Interviewer: What surface does this nanobody cover?

Designer: A largely helical face of a YlxR family protein from Bacteria candidate phyla. One helix presents acidic side chains beside a phenylalanine, a loop follows, and another helix offers leucines. Every structure and outcome here is computed, with no experimental confirmation.

Interviewer: The target sequence is: MPKHQPIRTCIATGVKKPKNELVRLVRLQDEKTGKELVKVDPKGKLRGRGASLDATLEAFDLALKKKAIERALKLERKLTPPETEQLRTDFQEVIDERNFRQGNKVVRFKISKEELDAKLENHQGS

The starting nanobody, numbered sequentially along its chain, is: QVKLQESGGGLVQPGGSLRLSCASSVPLSLFRIMGWYRQAPGKQRELVAGISINGKTFYADSVKGRFTISRDDAKNTVFLQMNSLTTEDTAVYYCNALFRTYSYAVGYWGQGTQVTVSS

Here is the predicted structure of the unmutated complex.
């Protein structure tokens, strides 16, 4: 039987996709301090107010620019730069693992093979 | 030109062990994830294991506890230690590496190395 997923909307771009094609962020509360925390919840199992992002770094960075994470999760405070940097790292690891698990059926932008190879060759000297 | 070269495959008896290597022509730090896929005759290519640039590992359920992925950045090489092999592990094993920039991602594949588990 085909398995259906609920449709969710990316808080940054407005794209509507099945839930399993997006990455969930969740608002949690630190048990010791009571402070609001935001975590990446790729399996959708953490309990808390959630928000969905398209599975790209562009969508994540757009969400930061628009303050969409704070707004969608109804945070009572602004995320600090160290918190957003850590969240971005965690988000990137999730999308990278998903790409890898799907046989690297990755999203490609229109970039020539020569440009891609040049970027890789430029890293050889470091 | 990115090149990935697998080695270490071969014939082994059930219960035995093999260690696969994947040598990269470029530093491993250029890749977000490296790892292994395998393909048995008549089957689709399936995930075996991966290791991220940050050292986080993950495995297919069928190999968890028996296989260990690791990386040696100084040697530009990723390894797959395969223990407790069964005939169901017989396949061509492919090294795969994920390159990602801000705007795109692409995978690179090796040519594969045959692992045969037979008594």
């Amino acid at each position: 039987m085909p398995k259906h997923q609920p449709i969710r909307t990316c808080i940054a771009t407005g794209v509507k996709k099945p839930k399993n094609e997006l990455v969930r962020l969740v608002r949690l509360q630190d048990e010791k301090t009571g402070k609001e925390l935001v975590k990446v919840d790729p399996k959708g199992k953490l309990r808390g107010r959630g928000a969905s992002l398209d599975a790209t770094l562009e969508a994540f960075d757009l969400a930061l620019k628009k303050k969409a994470i704070e707004r969608a999760l109804k945070l009572e405070r602004k995320l600090t730069p160290p918190e957003t940097e850590q969240l971005r790292t965690d988000f990137q690891e999730v999308i990278d693992e998903r790409n890898f698990r799907q046989g690297n059926k990755v999203v490609r932008f229109k970039i020539s093979k020569e440009e891609l190879d040049a970027k890789l060759e430029n890293h050889q000297g470091s | 030109q990115v090149k990935l070269q697998e080695s270490g495959g071969g014939l082994v008896q059930p219960g035995g062990s093999l260690r696969l290597s994947c040598a990269s022509s470029v530093p491993l730090s250029l890749f977000r994830i490296m790892g292994w896929y395998r393909q048995a005759p008549g089957k689709q290519r399936e995930l075996v294991a991966g290791i991220s640039i940050n050292g986080k590992t993950f495995y297919a359920d069928s190999v968890k506890g028996r296989f260990t992925i690791s990386r040696d950045d100084a040697k530009n090489t990723v390894f797959l230690q395969m223990n407790s092999l069964t005939t169901e592990d017989t396949a061509v094993y492919y090294c795969n590496a994920l390159f990602r920039t801000y705007s795109y991602a692409v995978g690179y594949w090796g040519q594969g190395t045959q692992v045969t588990v037979s008594s």

The first step mutates the binder with p.Gly50Glu + p.Leu98Lys. Gly50 in CDR2 grazes target Phe100, and Leu98 in CDR3 rests against target Asp96 and Asn104. What happens?

Designer: It comes out far behind the reference, meaning the best design so far, and the prediction finds no reliable binding pose. Burying charges near target Phe100 may be costly, but neither mutation can be blamed individually.

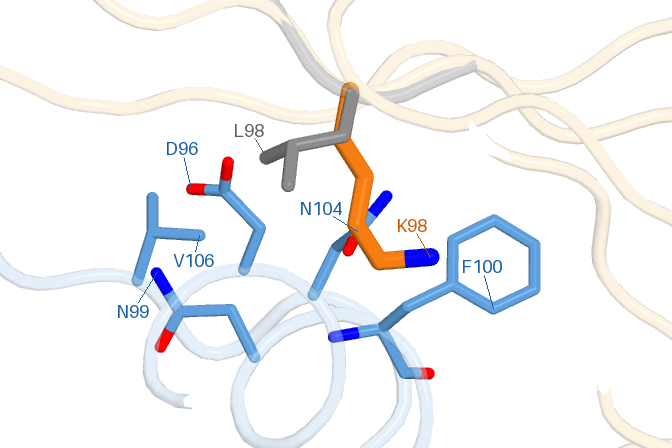
Binder p.Leu98Lys is overlaid on the earlier pose, old side chain gray and new orange, with target Asp96, Phe100 and Asn104 in blue. Throughout, dashed lines are the polar contacts of just the one model drawn; only those that persist from model to model count as bonds in the text.

Interviewer: What about p.Gly35Ala + p.Arg100Tyr? Gly35 in CDR1 brushes target Phe100, while Arg100 in CDR3 lies against target Ile95 and forms a salt bridge with target Asp96.

Designer: This is expected to be a much weaker binder, with no dependable placement. Crowding at binder position 35, replacing the arginine, or both could be responsible.

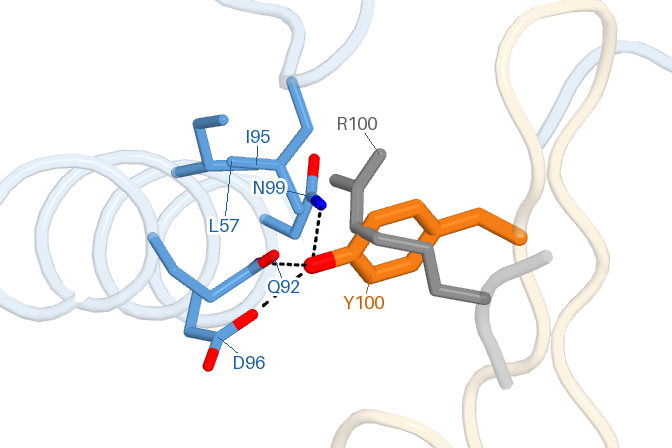
Binder p.Arg100Tyr is shown with target Ile95, Asp96 and Asn99.

Interviewer: And p.Gly35Glu + p.Phe58Gly? Besides that same glycine, it changes Phe58 in CDR2, which covers target Glu97, Phe100 and Arg101.

Designer: The pair is predicted to be strongly deleterious, and no convincing complex forms. Plausibly it pushes a charge toward target Phe100 while removing a hydrophobic partner.

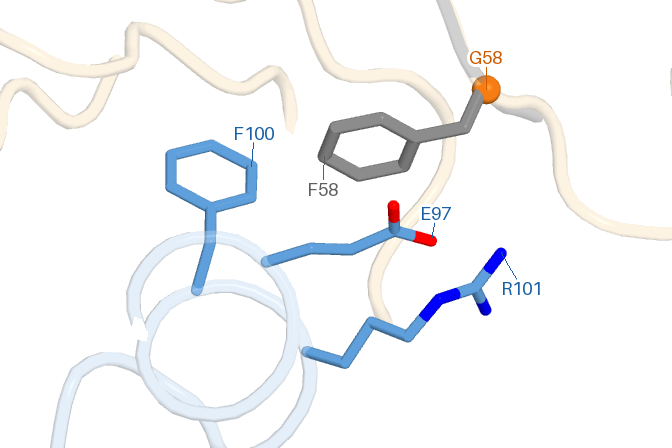
Binder p.Phe58Gly is overlaid on the earlier pose beside target Glu97, Phe100 and Arg101.

Interviewer: Next is p.Asn96Phe. This CDR3 asparagine touches target Phe100 and hydrogen-bonds to target Asn104.

Designer: It falls far behind in the prediction, without a trustworthy pose. Phenylalanine cannot make that hydrogen bond and is probably too bulky here.

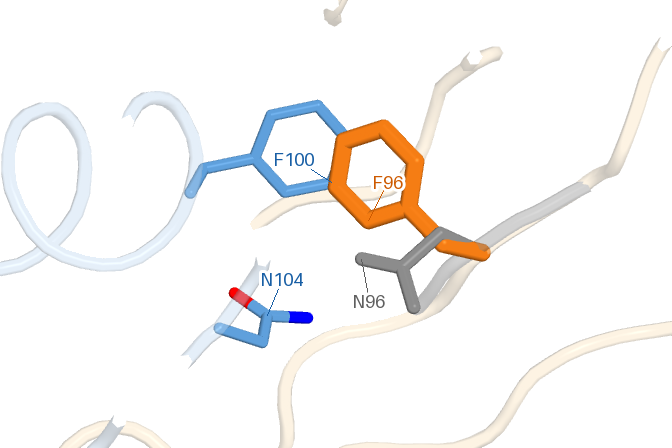
Binder p.Asn96Phe is overlaid on the earlier pose beside target Phe100 and Asn104.

Interviewer: How does p.Leu98Ile fare, at the leucine contacting target Asp96 and Asn104?

Designer: It is expected to be a weaker binder. Isoleucine meets target Asn99 and Phe100 instead. Binder Ile33 loses contact with target Asp96 and Glu97, and binder Ala105 loses its backbone hydrogen bond to target Val107. Branching nearer the backbone seems to disturb the surrounding fit.

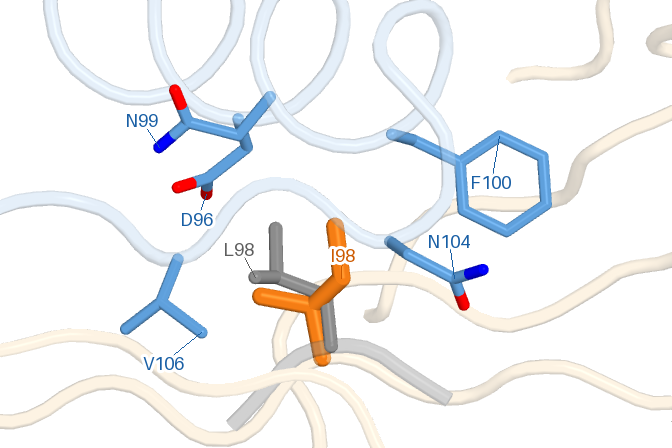
Binder p.Leu98Ile is shown with target Asp96, Asn99, Phe100 and Asn104.

Interviewer: Then p.Gly35Ser + p.Phe99Pro? The glycine borders target Phe100, and Phe99 in CDR3 sits against target Leu116 and Leu120.

Designer: That is predicted to be highly deleterious, leaving the pose unresolved. Proline removes an aromatic ring and constrains the loop, while serine may crowd the target. Their effects cannot be separated.

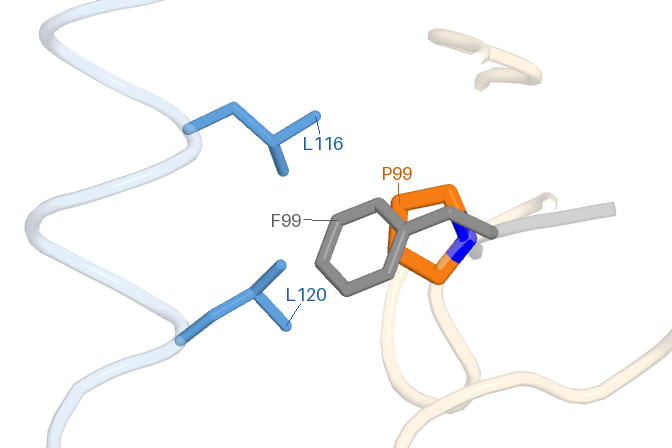
Binder p.Phe99Pro is shown with target Leu116 and Leu120.

Interviewer: What does p.Arg100Gln do, given the arginine's contact with target Ile95 and salt bridge to target Asp96?

Designer: It is predicted to be neutral, so the reference stays. Glutamine hydrogen-bonds to target Asp96 and Asn99, though binder Ala105 loses its backbone bond. Uncharged hydrogen bonds can apparently stand in for the salt bridge.

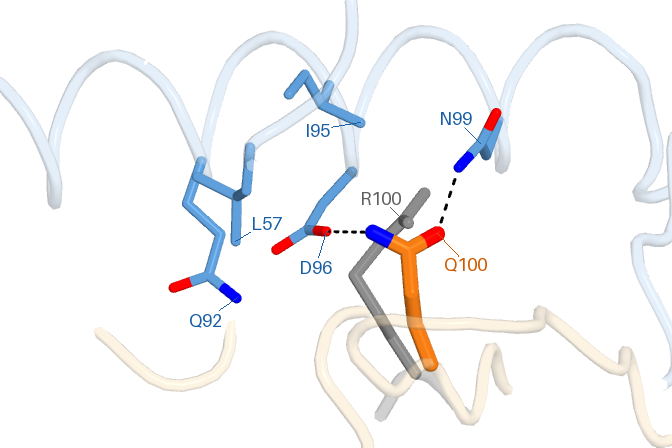
Binder p.Arg100Gln is shown with target Ile95, Asp96 and Asn99.

Interviewer: And p.Gly50Asp + p.Phe58Met? Both original residues border target Phe100, with the phenylalanine also reaching target Glu97 and Arg101.

Designer: This is expected to be a far weaker binder, and it cannot be placed reliably. A carboxylate beside the target's aromatic ring is a plausible cause, though this step does not isolate it.

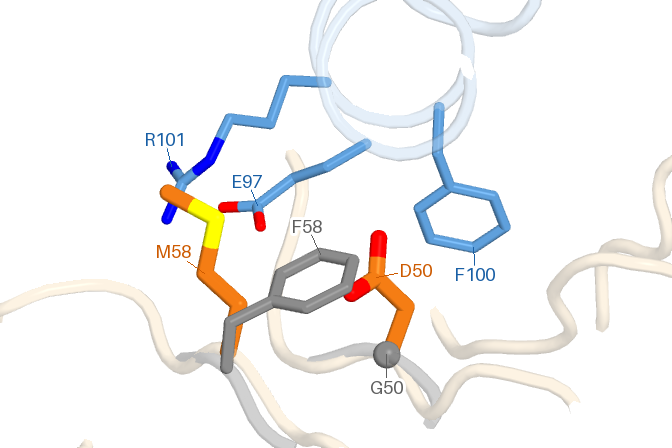
Binder p.Gly50Asp + p.Phe58Met is overlaid on the earlier pose beside target Glu97, Phe100 and Arg101.

Interviewer: Next comes p.Tyr59Ala + p.Ala105Asp. Tyr59 in CDR2 skims target Arg101, and Ala105 in CDR3 has that backbone bond to target Val107.

Designer: It comes out level in the prediction and is not kept. Ala59 still skims target Arg101, and Asp105 only brushes target Asn99, Arg108 and Phe109. Some CDR3 packing disappears, perhaps offset by a new hydrogen bond from binder Arg32 to target Gln92.

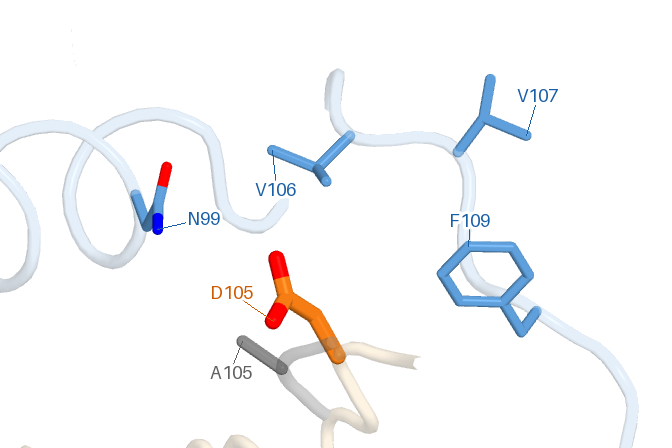
Binder p.Ala105Asp is shown with target Asn99, Val107 and Phe109.

Interviewer: What about p.Ser103Met, where the CDR3 serine leans on target Phe109?

Designer: It is predicted to be neutral and is set aside. Methionine only grazes target Arg108 and Phe109, and binder Trp109 loses contact with target Gly103. The longer side chain seems to find no pocket.

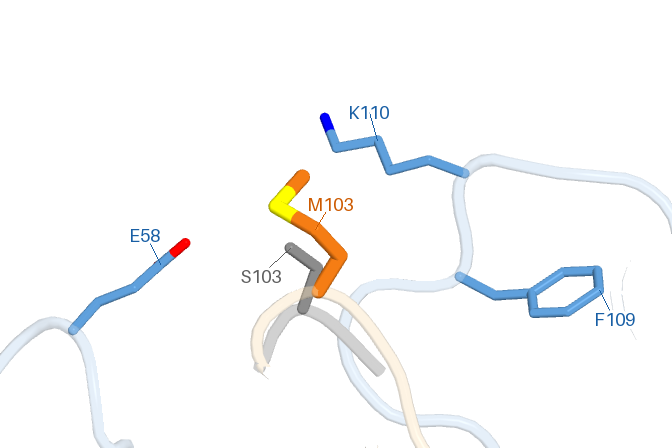
Binder p.Ser103Met is shown with target Glu58, Phe109 and Lys110.

Interviewer: And p.Val26Tyr, where the CDR1 valine touches target Gln124?

Designer: It comes out ahead in the prediction and becomes the reference. Tyrosine keeps that contact, while binder Gln1 and Ala105 lose backbone hydrogen bonds. The contacts do not explain the gain.

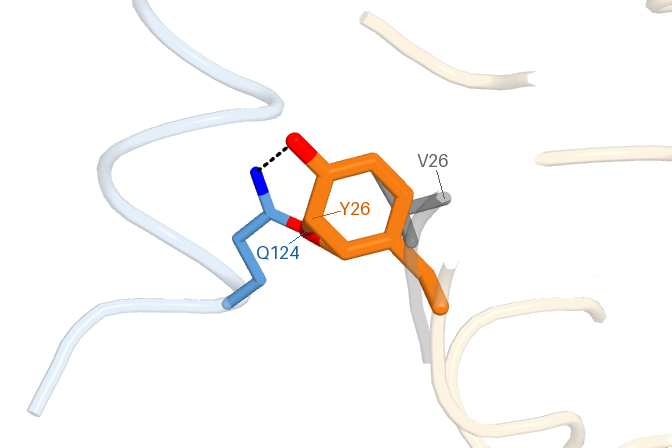
Binder p.Val26Tyr is shown with target Gln124.

Interviewer: Then p.Ile33Pro + p.Phe58Tyr? Ile33 in CDR1 contacts target Asp96, Glu97 and Phe100, and binder Phe58 shares the latter two.

Designer: The pair is predicted to be severely deleterious, with no credible pose. Proline may distort the backbone, or the added hydroxyl may fit poorly.

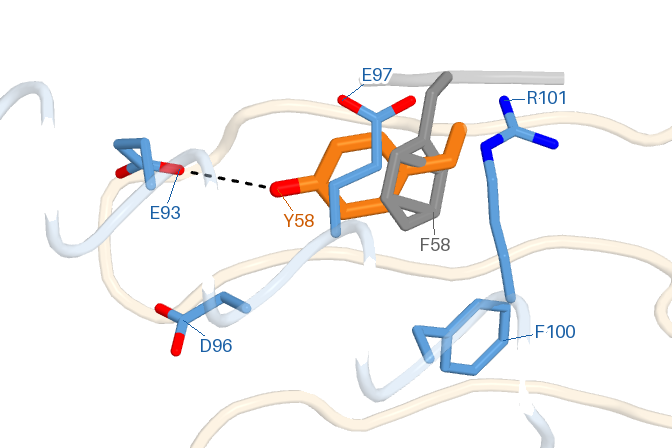
Binder p.Phe58Tyr is shown with target Glu97, Phe100 and Arg101.

Interviewer: How about p.Leu30Val + p.Gly107His? Leu30 in CDR1 meets target Leu120, His123 and Gln124, while Gly107 in CDR3 has no consistent partner.

Designer: This is expected to be a stronger binder, and both mutations join the reference. Valine retains target His123 and Gln124. Histidine hydrogen-bonds to the backbone and side chain of target Asn99 and lies against target Phe100 and Gly103. Binder Tyr37 and Arg45 also gain contacts with target Asn104. A polar ring filling unused space could explain the gain, but neither mutation is tested alone.

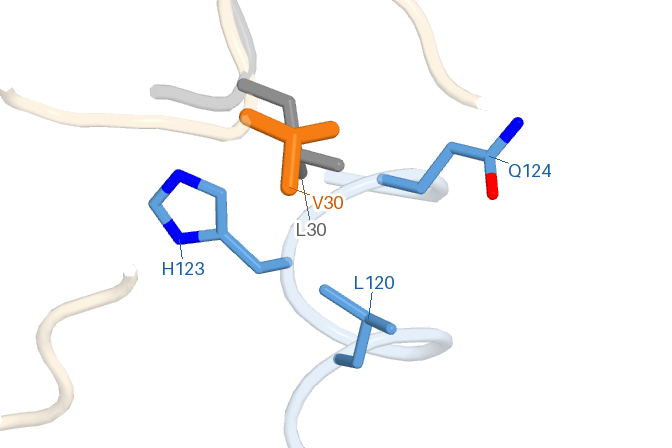
Binder p.Leu30Val is shown with target Leu120, His123 and Gln124.

Interviewer: Next is p.Asn54Gly. This CDR2 asparagine touches and hydrogen-bonds to target Glu93.

Designer: It is predicted to be neutral, leaving the reference unchanged. Glycine makes no lasting contact, so that hydrogen bond appears dispensable, perhaps because water can replace it.

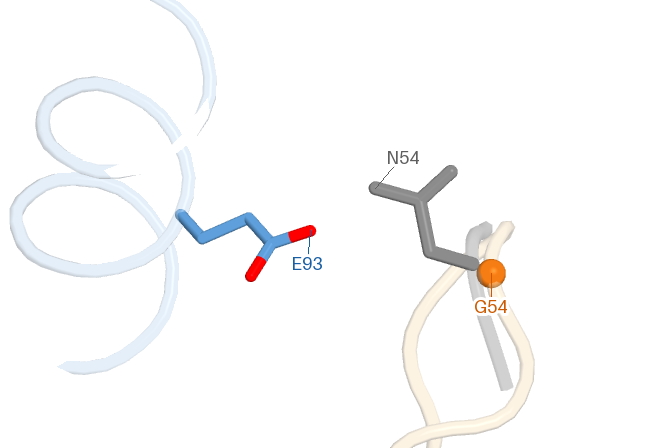
Binder p.Asn54Gly is shown with target Glu93.

Interviewer: And p.Tyr108His? In the reference, this CDR3 tyrosine lightly touches target Leu116 and Leu120.

Designer: It comes out about even in the prediction and is not adopted. His108 has no stable partner. Binder His107 gains contact with target Val106, while binder Val2 and Tyr26 lose contacts around target Leu120. Position 108 looks peripheral.

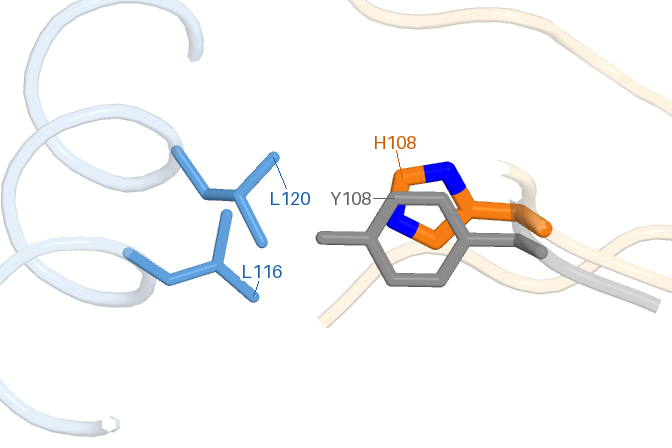
Binder p.Tyr108His is shown with target Leu116 and Leu120.

Interviewer: What of p.Arg100His? The arginine now rests on target Ile95 and Asp96, keeping its salt bridge.

Designer: It comes out behind in the prediction. Histidine touches target Ile95 and hydrogen-bonds to target Asp96, while binder Thr101 loses target Lys119. Since glutamine is tolerated in an earlier reference, lost charge alone is an unlikely explanation. The rigid ring may adapt less well.

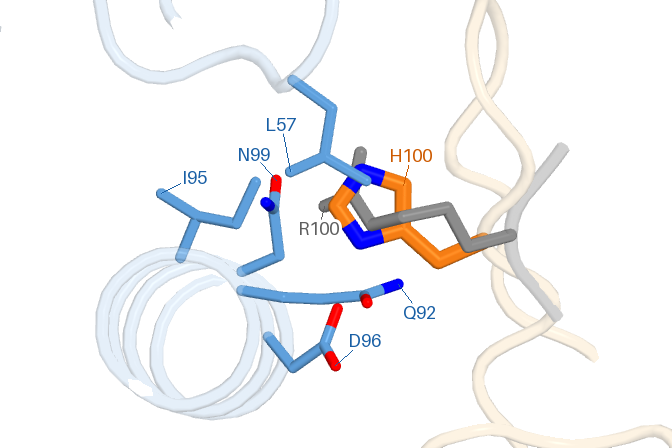
Binder p.Arg100His is shown with target Ile95, Asp96 and Asn99.

Interviewer: And p.Phe58Met alone, at the ring covering target Glu97, Phe100 and Arg101?

Designer: It is predicted to be neutral and is not kept. Methionine, also large and hydrophobic, preserves those contacts, while binder Tyr26 shifts its hydrogen bond from target Glu121 to Asp117. This points to p.Gly50Asp as the problem in the earlier pair, although the reference has since changed.

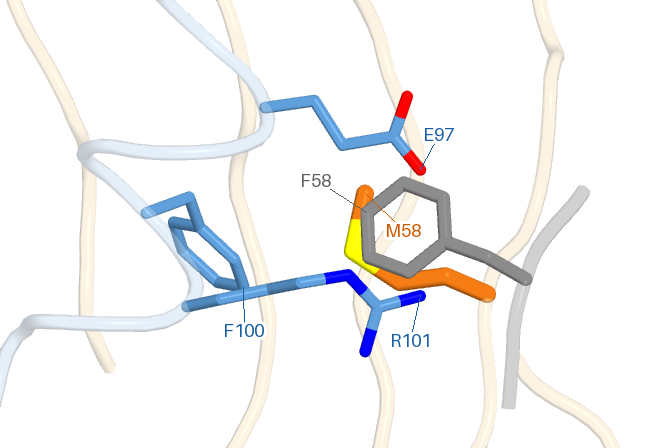
Binder p.Phe58Met is shown with target Glu97, Phe100 and Arg101.

Interviewer: Which design is best overall?

Designer: The one carrying p.Val26Tyr + p.Leu30Val + p.Gly107His. It comes out far ahead of the start in the prediction, with moderate confidence in its interface. Its sequence is: QVKLQESGGGLVQPGGSLRLSCASSYPLSVFRIMGWYRQAPGKQRELVAGISINGKTFYADSVKGRFTISRDDAKNTVFLQMNSLTTEDTAVYYCNALFRTYSYAVHYWGQGTQVTVSS

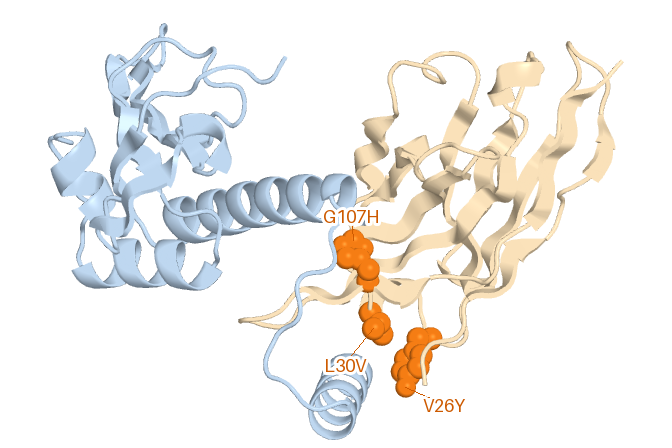
The final complex shows the target in pale blue and the binder in pale orange, with mutated side chains as orange spheres.

Interviewer: What does this target want from a binder?

Designer: The predictions favor a close, uncharged fit around target Phe100, built from binder Ile33, Tyr37, Leu47, Asn96 and phenylalanine or methionine at 58. Nearby, they prefer leucine to isoleucine at binder position 98, and a flexible hydrogen-bond donor, arginine or glutamine, at 100 facing target Asp96. Binder His107 against target Asn99 is favored together with binder Val30. Along the target helix from Leu116 to Gln124, the favored design places aromatic Phe99 and Tyr26.

The predictions argue against a bulky ring at binder position 96 and histidine at 100. Less certainly, because the evidence comes from paired mutations, they also discourage replacing binder Gly35 or Gly50, placing a charge at 98, or introducing proline at 33 or 99.